# Reading a minibinder's interface with a DUF2325 protein

The starting design is a helical minibinder of 81 residues. It rests its second helix, the following loop and the beginning of its third helix against the target, a DUF2325 domain-containing protein from Clostridia. Every structure and binding effect described here is computed, and none has been measured.

Target sequence: MSVVIIGGLDRMNSHYKNICKKHGCKSKVFTQPPANFQNQIGNPDLIVVFTKTVAHKMLDVATLKAQRTGTAIKYCHSSSSGALDEVLSEHLAC

Starting design: SRAMQRRLRAEAKRLLPIVQRVAKRLIDSGLGNPKEARLLREFVDQGEDIIGDRRILPDEVPIFRDDFKKLVKKILRRNAQ

Folding the sequences together gives this model.
């Protein structure tokens, strides 16, 4: 399963990737908007948004992608590793 | 477990005031550059998030503490010259 994470804390990038790896997920983490985010988001199975820290540009792109492709999108207020772990656990339990 | 979550949350609650106090002092003193000042504020936000989350991971609090200590040490070492 592939996960795209947008927002969060810059220094937590490797921690977010490790949490995804623990759940058997491949991940791309975008704490800041890259120049070509529209192309880099790809077609993940899940998009996780850390709402407190996400740049509006990335949120707009991710929202549109989810609408057009039916990709699951989940929102977290907290940017912690525990919040990400809970979102992944809940999603994968279905 | 509930007991584990209570212990982890209590430890995070003991750490947060220390993180807040040290971060405030470093920011107010101007010892860190603008990026480091932003990181110090992010540590305070992260500590609040950890305490408020439904689930805290067992290694999350030690990692948070150790990462904060590394940043503080870096700032202090640079300003000791």
């Amino acid at each position: 399963m592939s996960v795209v994470i947008i927002g969060g804390l810059d220094r937590m990038n490797s921690h977010y990737k490790n949490i995804c790896k623990k759940h058997g997920c491949k991940s791309k983490v975008f704490t800041q908007p890259p120049a070509n985010f529209q192309n880099q988001i790809g077609n993940p199975d899940l998009i996780v948004v850390f709402t407190k820290t996400v740049a509006h540009k990335m949120l707009d792109v991710a929202t549109l992608k989810a609408q057009r492709t039916g990709t699951a999108i989940k929102y977290c207020h907290s940017s912690s590793s525990g919040a990400l772990d809970e979102v992944l656990s809940e999603h994968l339990a279905c | 477990s509930r007991a584990m979550q209570r212990r982890l949350r209590a430890e995070a609650k003991r750490l947060l005031p220390i993180v807040q106090r040290v971060a405030k002092r470093l920011i107010d003193s101007g010892l860190g550059n603008p990026k480091e000042a932003r990181l110090l504020r992010e540590f305070v936000d992260q500590g609040e998030d950890i305490i408020g989350d439904r689930r805290i991971l067992p290694d999350e609090v030690p990692i948070f503490r150790d990462d904060f200590k590394k940043l503080v040490k870096k700032i202090l070492r640079r300003n000791a010259q």

Along the binder's helix 2, E42 and Q46 lie against target L9, while F43 leans on target R11 and Q46 hydrogen-bonds to it. Binder D49 forms a salt bridge with target K52. In the binder's loop, D53 hydrogen-bonds to target S78 and S80, and R54, R55 and L57 meet the target helix that begins at S81. Binder E60 reaches the start of that same helix.

Each candidate is compared with the parent sequence, meaning the best design so far. All mutations are in the binder.

## Helix 2 and the target's serine stretch

What happens when F43K in helix 2 is combined with E60K in helix 3?

Prediction: The candidate underperforms in silico and is set aside. In the parent sequence, F43 rests on target R11 and E60 hydrogen-bonds to the backbone of target S81 and G82. The candidate cannot be placed reliably. Lysine may be unwelcome both beside an arginine and at a helix's partly positive starting end, but the two effects cannot be separated.

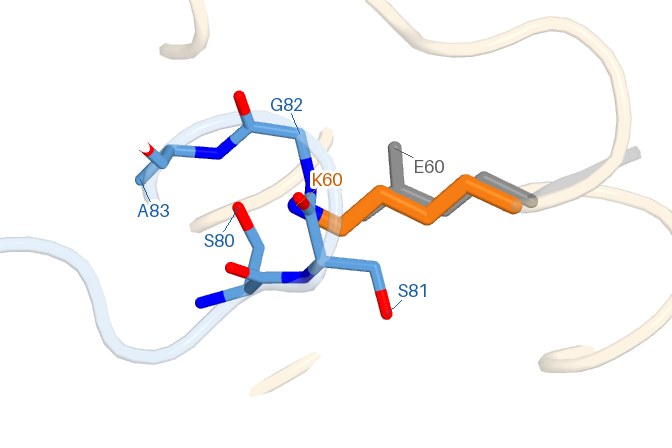
E60K laid onto the parent sequence's pose, with the old side chain gray, the new one orange and target S80, S81, G82 and A83 blue. Each close-up shows one of several predicted models, with close polar atoms joined by dashes; the text goes by what most predictions agree on, which may be fewer bonds.

How do the neutral amides of D53N in the loop and E60Q in helix 3 fare together?

Prediction: Predicted binding is weaker, so both acids stay. D53 hydrogen-bonds to target S78 and S80, and E60 to the target backbone just beyond. The amides keep roughly the same shapes yet yield no dependable pose, which suggests that charge matters at one or both positions.

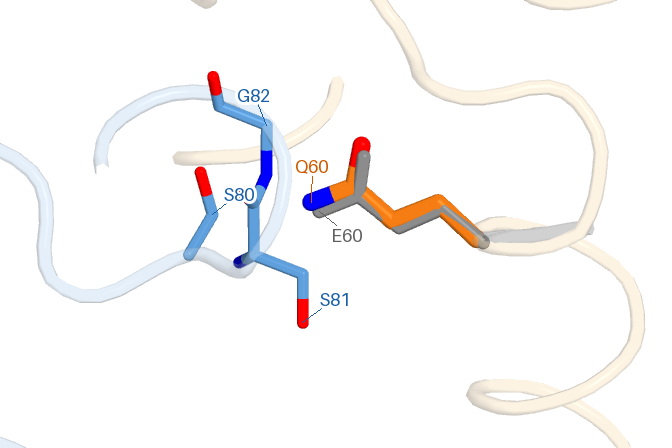
E60Q overlaid on the parent sequence's pose, beside target S80, S81 and G82.

What does I50N do in helix 2?

Prediction: It is inferior by the score, and I50 remains. The isoleucine only grazes target S80, so direct contact hardly explains why the asparagine version has no reliable placement. Asparagine's low preference for helices may contribute.

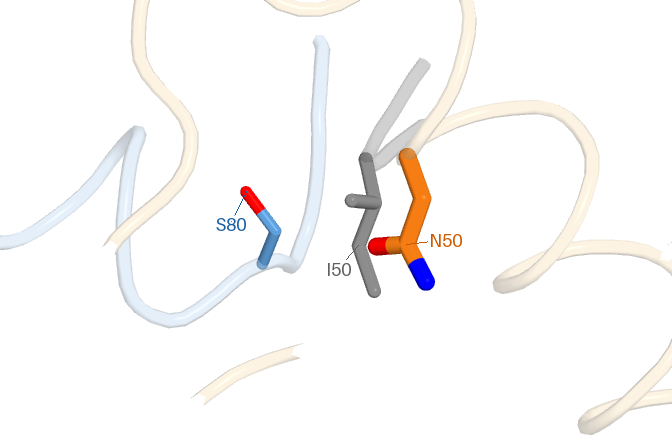
I50N next to target S80.

How does Q46E, also in helix 2, compare?

Prediction: It outperforms the parent sequence in silico and is carried forward. Glutamine lay against target L9 and hydrogen-bonded to target R11, whereas glutamate makes a salt bridge with that arginine and touches target M12. Binder E42 also settles against target D10 and gains hydrogen bonds to the backbone of target D10 and R11, although binder R54 leaves target E86. Pairing with the arginine's charge probably helps seat this part of helix 2.

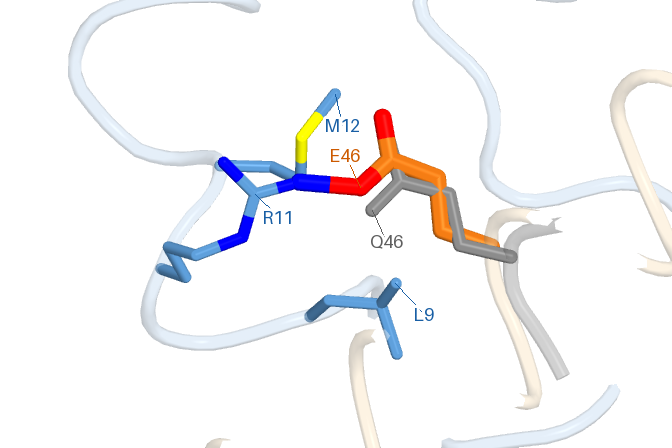
Q46E with target L9, R11 and M12.

What if the same position turns hydrophobic through E46I?

Prediction: Modelled binding weakens, and E46 is kept. Isoleucine nestles against target L9, M12 and S79, but the salt bridge to target R11 disappears, as do binder E42's hydrogen bonds to the target backbone. Nonpolar contact apparently cannot replace this polar network.

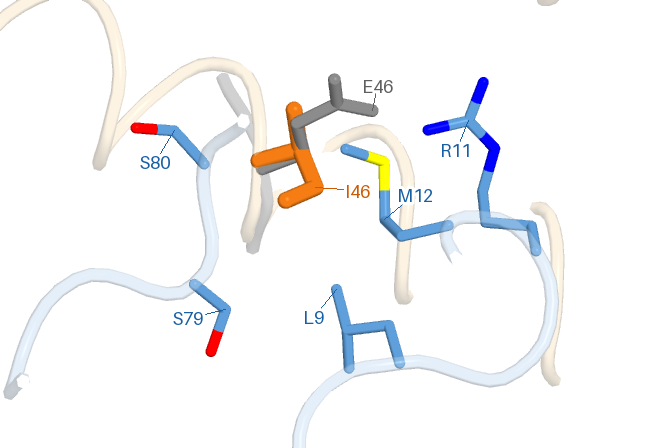
E46I among target L9, R11, M12, S79 and S80.

Moving to the loop, what follows from D53M?

Prediction: This candidate underperforms in silico and is dropped. Methionine trades aspartate's hydrogen bonds to target S78 and S80 for contact with target G82 and A83. Binder D45 gains a salt bridge to target K52 and binder I63 meets target H15, but binder E42 loses its hold on target D10. The serine hydroxyls seem better served by a short, charged hydrogen-bond acceptor.

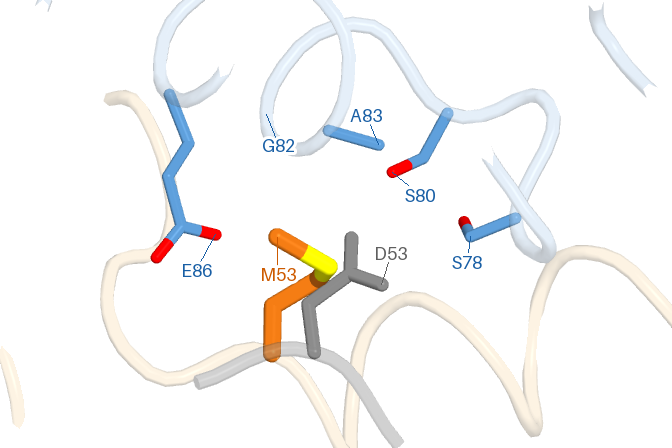
D53M with target S78, S80, G82, A83 and E86.

## Helix 3 and the loop before it

What comes of pairing E46I in helix 2 with D67E in helix 3?

Prediction: The pair is inferior by the score, and neither mutation is kept. In the parent sequence, E46 and D67 both form salt bridges with target R11, and D67 hydrogen-bonds to target H15. No trustworthy pose emerges for the candidate. Since E46I is unfavorable alone, the effect of lengthening the acid at 67 remains unknown.

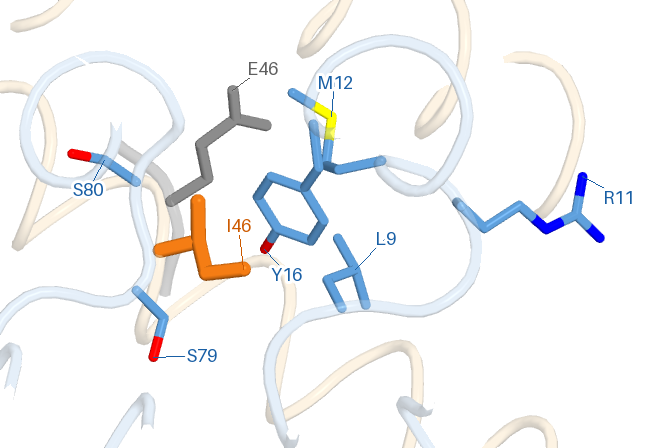
E46I near target L9, R11, M12, Y16, S79 and S80.

How does an aromatic ring fare at the start of helix 3, with E60Y?

Prediction: Binding is expected to be weaker, so E60 stays. Tyrosine lies against target M12, S80 and S81 but gives up the hydrogen bonds to the backbone of target S81 and G82. Binder R54 and I63 gain contacts, while binder R38 loses its salt bridge, and E42 its hydrogen bond, to target D10. A helix's first turn exposes backbone NH groups, and glutamate likely caps them better than tyrosine can.

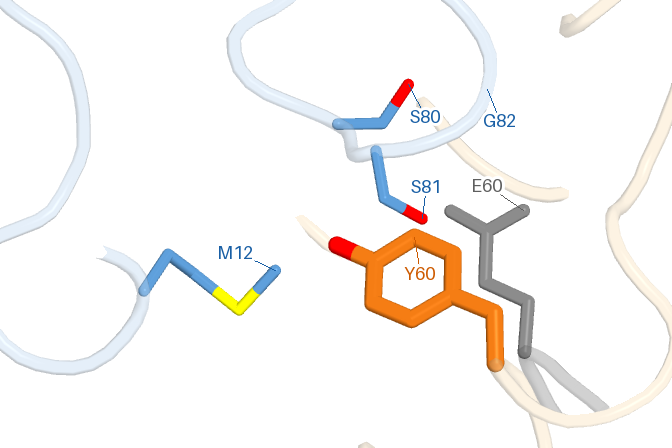
E60Y beside target M12, S80, S81 and G82.

What is the effect of L57P in the loop?

Prediction: Predicted binding is stronger, and L57P joins Q46E in the parent sequence. Leucine touched target S81, G82 and D85, while proline keeps only the contact with G82. Nearby, binder E60 gains a further hydrogen bond to target S81. Proline restricts the backbone, so it may hold the loop in a shape that presents E60 well.

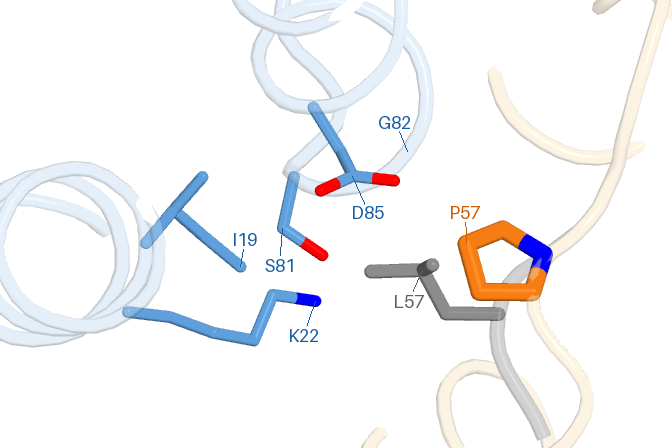
L57P with target I19, K22, S81, G82 and D85.

## The charged face of helix 2

What happens when D49N swaps an acid for its amide?

Prediction: The candidate is far inferior by the score and is discarded. D49 forms a salt bridge with target K52, sits against target S78 and hydrogen-bonds to the backbone of target S79. With asparagine, the binder has no reliable placement. Because size hardly changes, the missing charge is the likeliest cause.

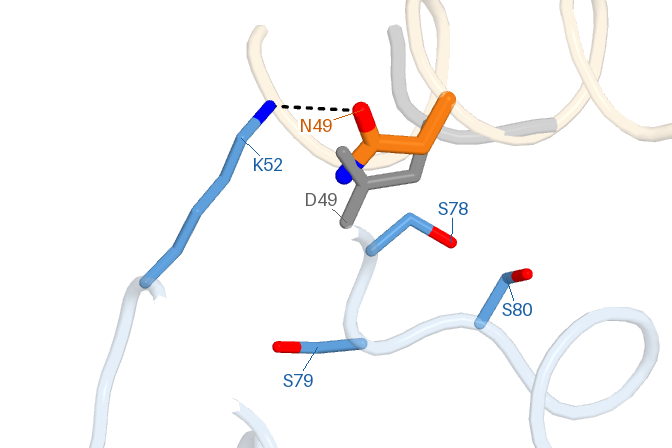
D49N with target K52, S78, S79 and S80.

How does the charge reversal E42R turn out?

Prediction: Computed binding is much weaker, and E42 is retained. The glutamate sits close to the like-charged target D10, yet it fits against target L9 and D10 and hydrogen-bonds to the backbone of target D10 and R11. Arginine merely brushes target L9. The salt bridge from binder R38 to target D10 goes too, along with contacts from binder L39 and E46, despite gains around the loop. Backbone bonding evidently outweighs any repulsion between the acids.

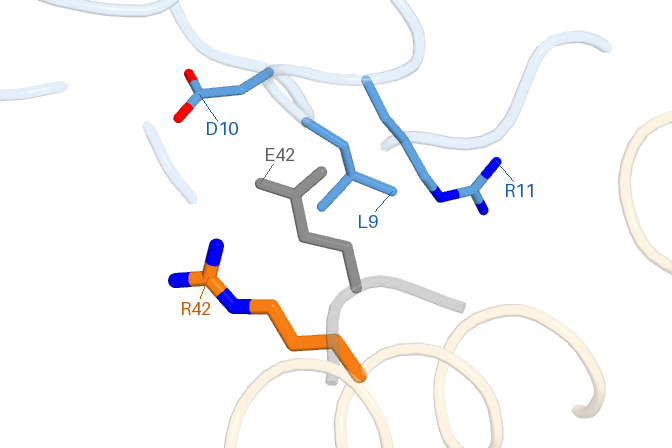
E42R facing target L9, D10 and R11.

What about E42M together with D45Y, a turn along the helix?

Prediction: The pair underperforms by a wide margin in silico and is not adopted. Binder D45 only skims target L9, whereas E42 makes backbone hydrogen bonds that methionine is poorly equipped to replace. That loss is a plausible cause, but the candidate's pose is uncertain and the tyrosine may share responsibility.

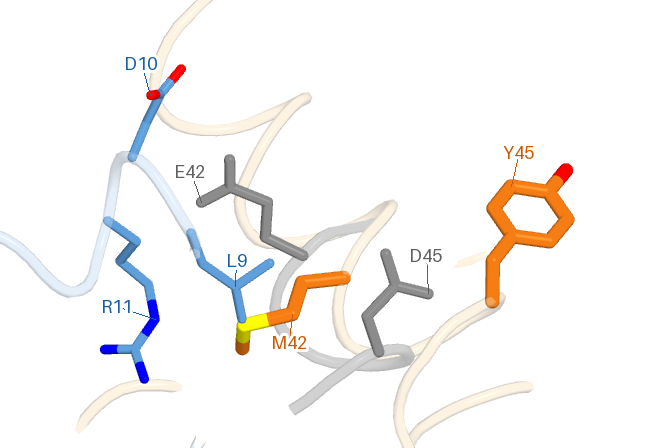
E42M and D45Y superimposed on the parent sequence's pose, near target L9, D10 and R11.

## Around the target's R11 and H15

What results from L31K, in the loop before helix 2, combined with L39E in that helix?

Prediction: This candidate is superior by the score, and both mutations enter the parent sequence. Position 31 has no lasting contact with the target as either residue. Position 39 rests on target R11 before and after, with no salt bridge appearing. An acid near the arginine or a more polar surface could help, but the contacts do not explain the gain.

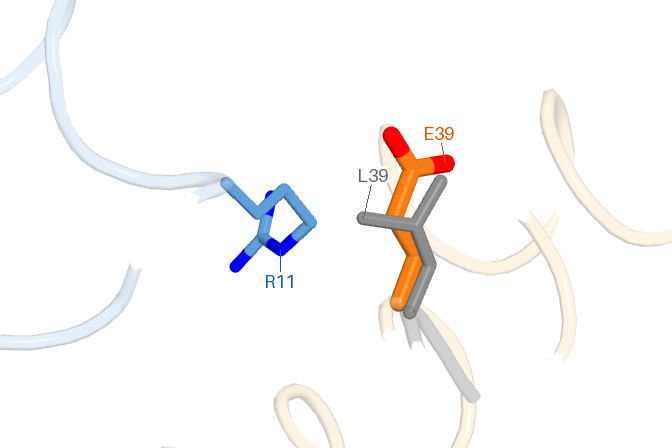
L39E alongside target R11.

How do two leucines fare, G47L in helix 2 and I63L in helix 3?

Prediction: Modelled binding is far weaker, leaving the parent sequence unchanged. G47 has no steady target contact, I63 only grazes target H15, and neither leucine engages the target consistently. Even so, binder E39 loses contact with target R11, and binder E42 with target D10. Altered packing between the binder's helices may shift the binding face, though neither mutation can be singled out.

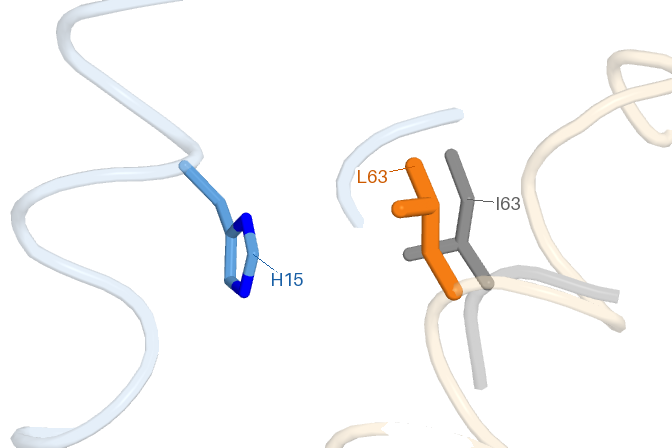
I63L near target H15.

What does E42H do in helix 2?

Prediction: It underperforms heavily in silico, so glutamate stays. Histidine still lies against target L9 but makes none of the hydrogen bonds to the backbone of target D10 and R11. Binder R38, E39 and E46 lose contacts with target D10, R11 and M12, respectively. As with arginine and methionine here, the result points to a need for a carboxylate at the start of this target helix.

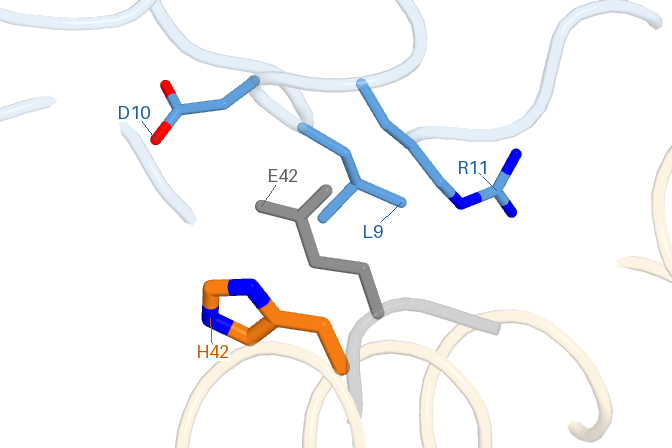
E42H with target L9, D10 and R11.

What follows from E39Y in helix 2 together with P62A in helix 3?

Prediction: Binding is predicted to be stronger, and both mutations are kept. Tyrosine maintains glutamate's contact with target R11 and extends to target D10. Position 62 has no persistent target contact either way. The broad ring may cover the target better, and alanine may steady helix 3, but their contributions are not separated.

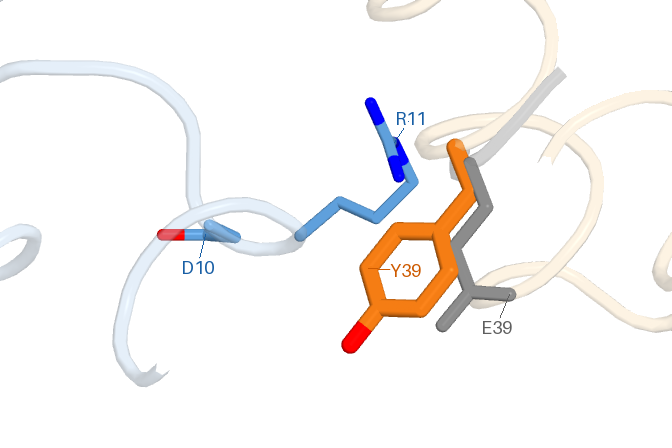
E39Y beside target D10 and R11.

## The whole interface

The best design overall carries L31K, L39Y, Q46E, L57P and P62A relative to the start, which it far outperforms in silico. Its interface is predicted with confidence.

Final design: SRAMQRRLRAEAKRLLPIVQRVAKRLIDSGKGNPKEARYLREFVDEGEDIIGDRRIPPDEVAIFRDDFKKLVKKILRRNAQ

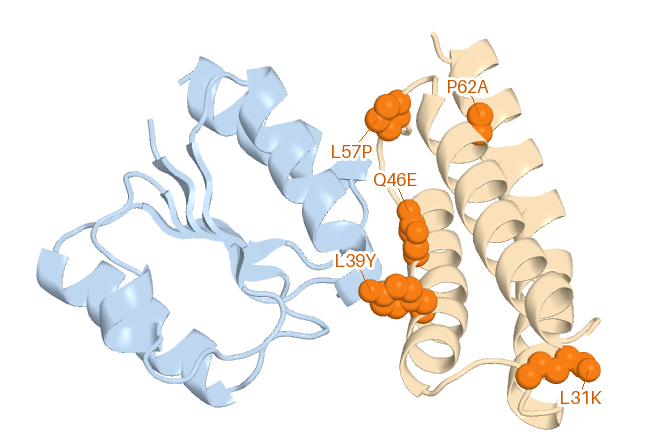
The final complex, with the target pale blue, the binder pale orange and side chains that differ from the start as orange spheres.

The predictions favor a binder with precisely placed acids. Glutamates at binder positions 42 and 60 accept backbone hydrogen bonds where target helices begin, at D10 and R11 and at S81 and G82. Binder E46 and D67 pair with target R11, binder D49 with target K52, and binder D53 with target S78 and S80.

Around those acids, the favored design sets aromatic Y39 and F43 against target R11, with binder R38 and R54 forming salt bridges to target D10 and E86, although none of these positions is changed on its own. Proline is preferred to leucine at binder position 57, and isoleucine to asparagine at 50.

The predictions disfavor replacing the acids at 42, 46, 49, 53 and 60 with the neutral or positive side chains tried, even when the swap adds nonpolar contact or removes an apparent charge clash. They also discourage installing leucines at 47 and 63 together, a reminder that residues with little target contact can still affect how the interface sits.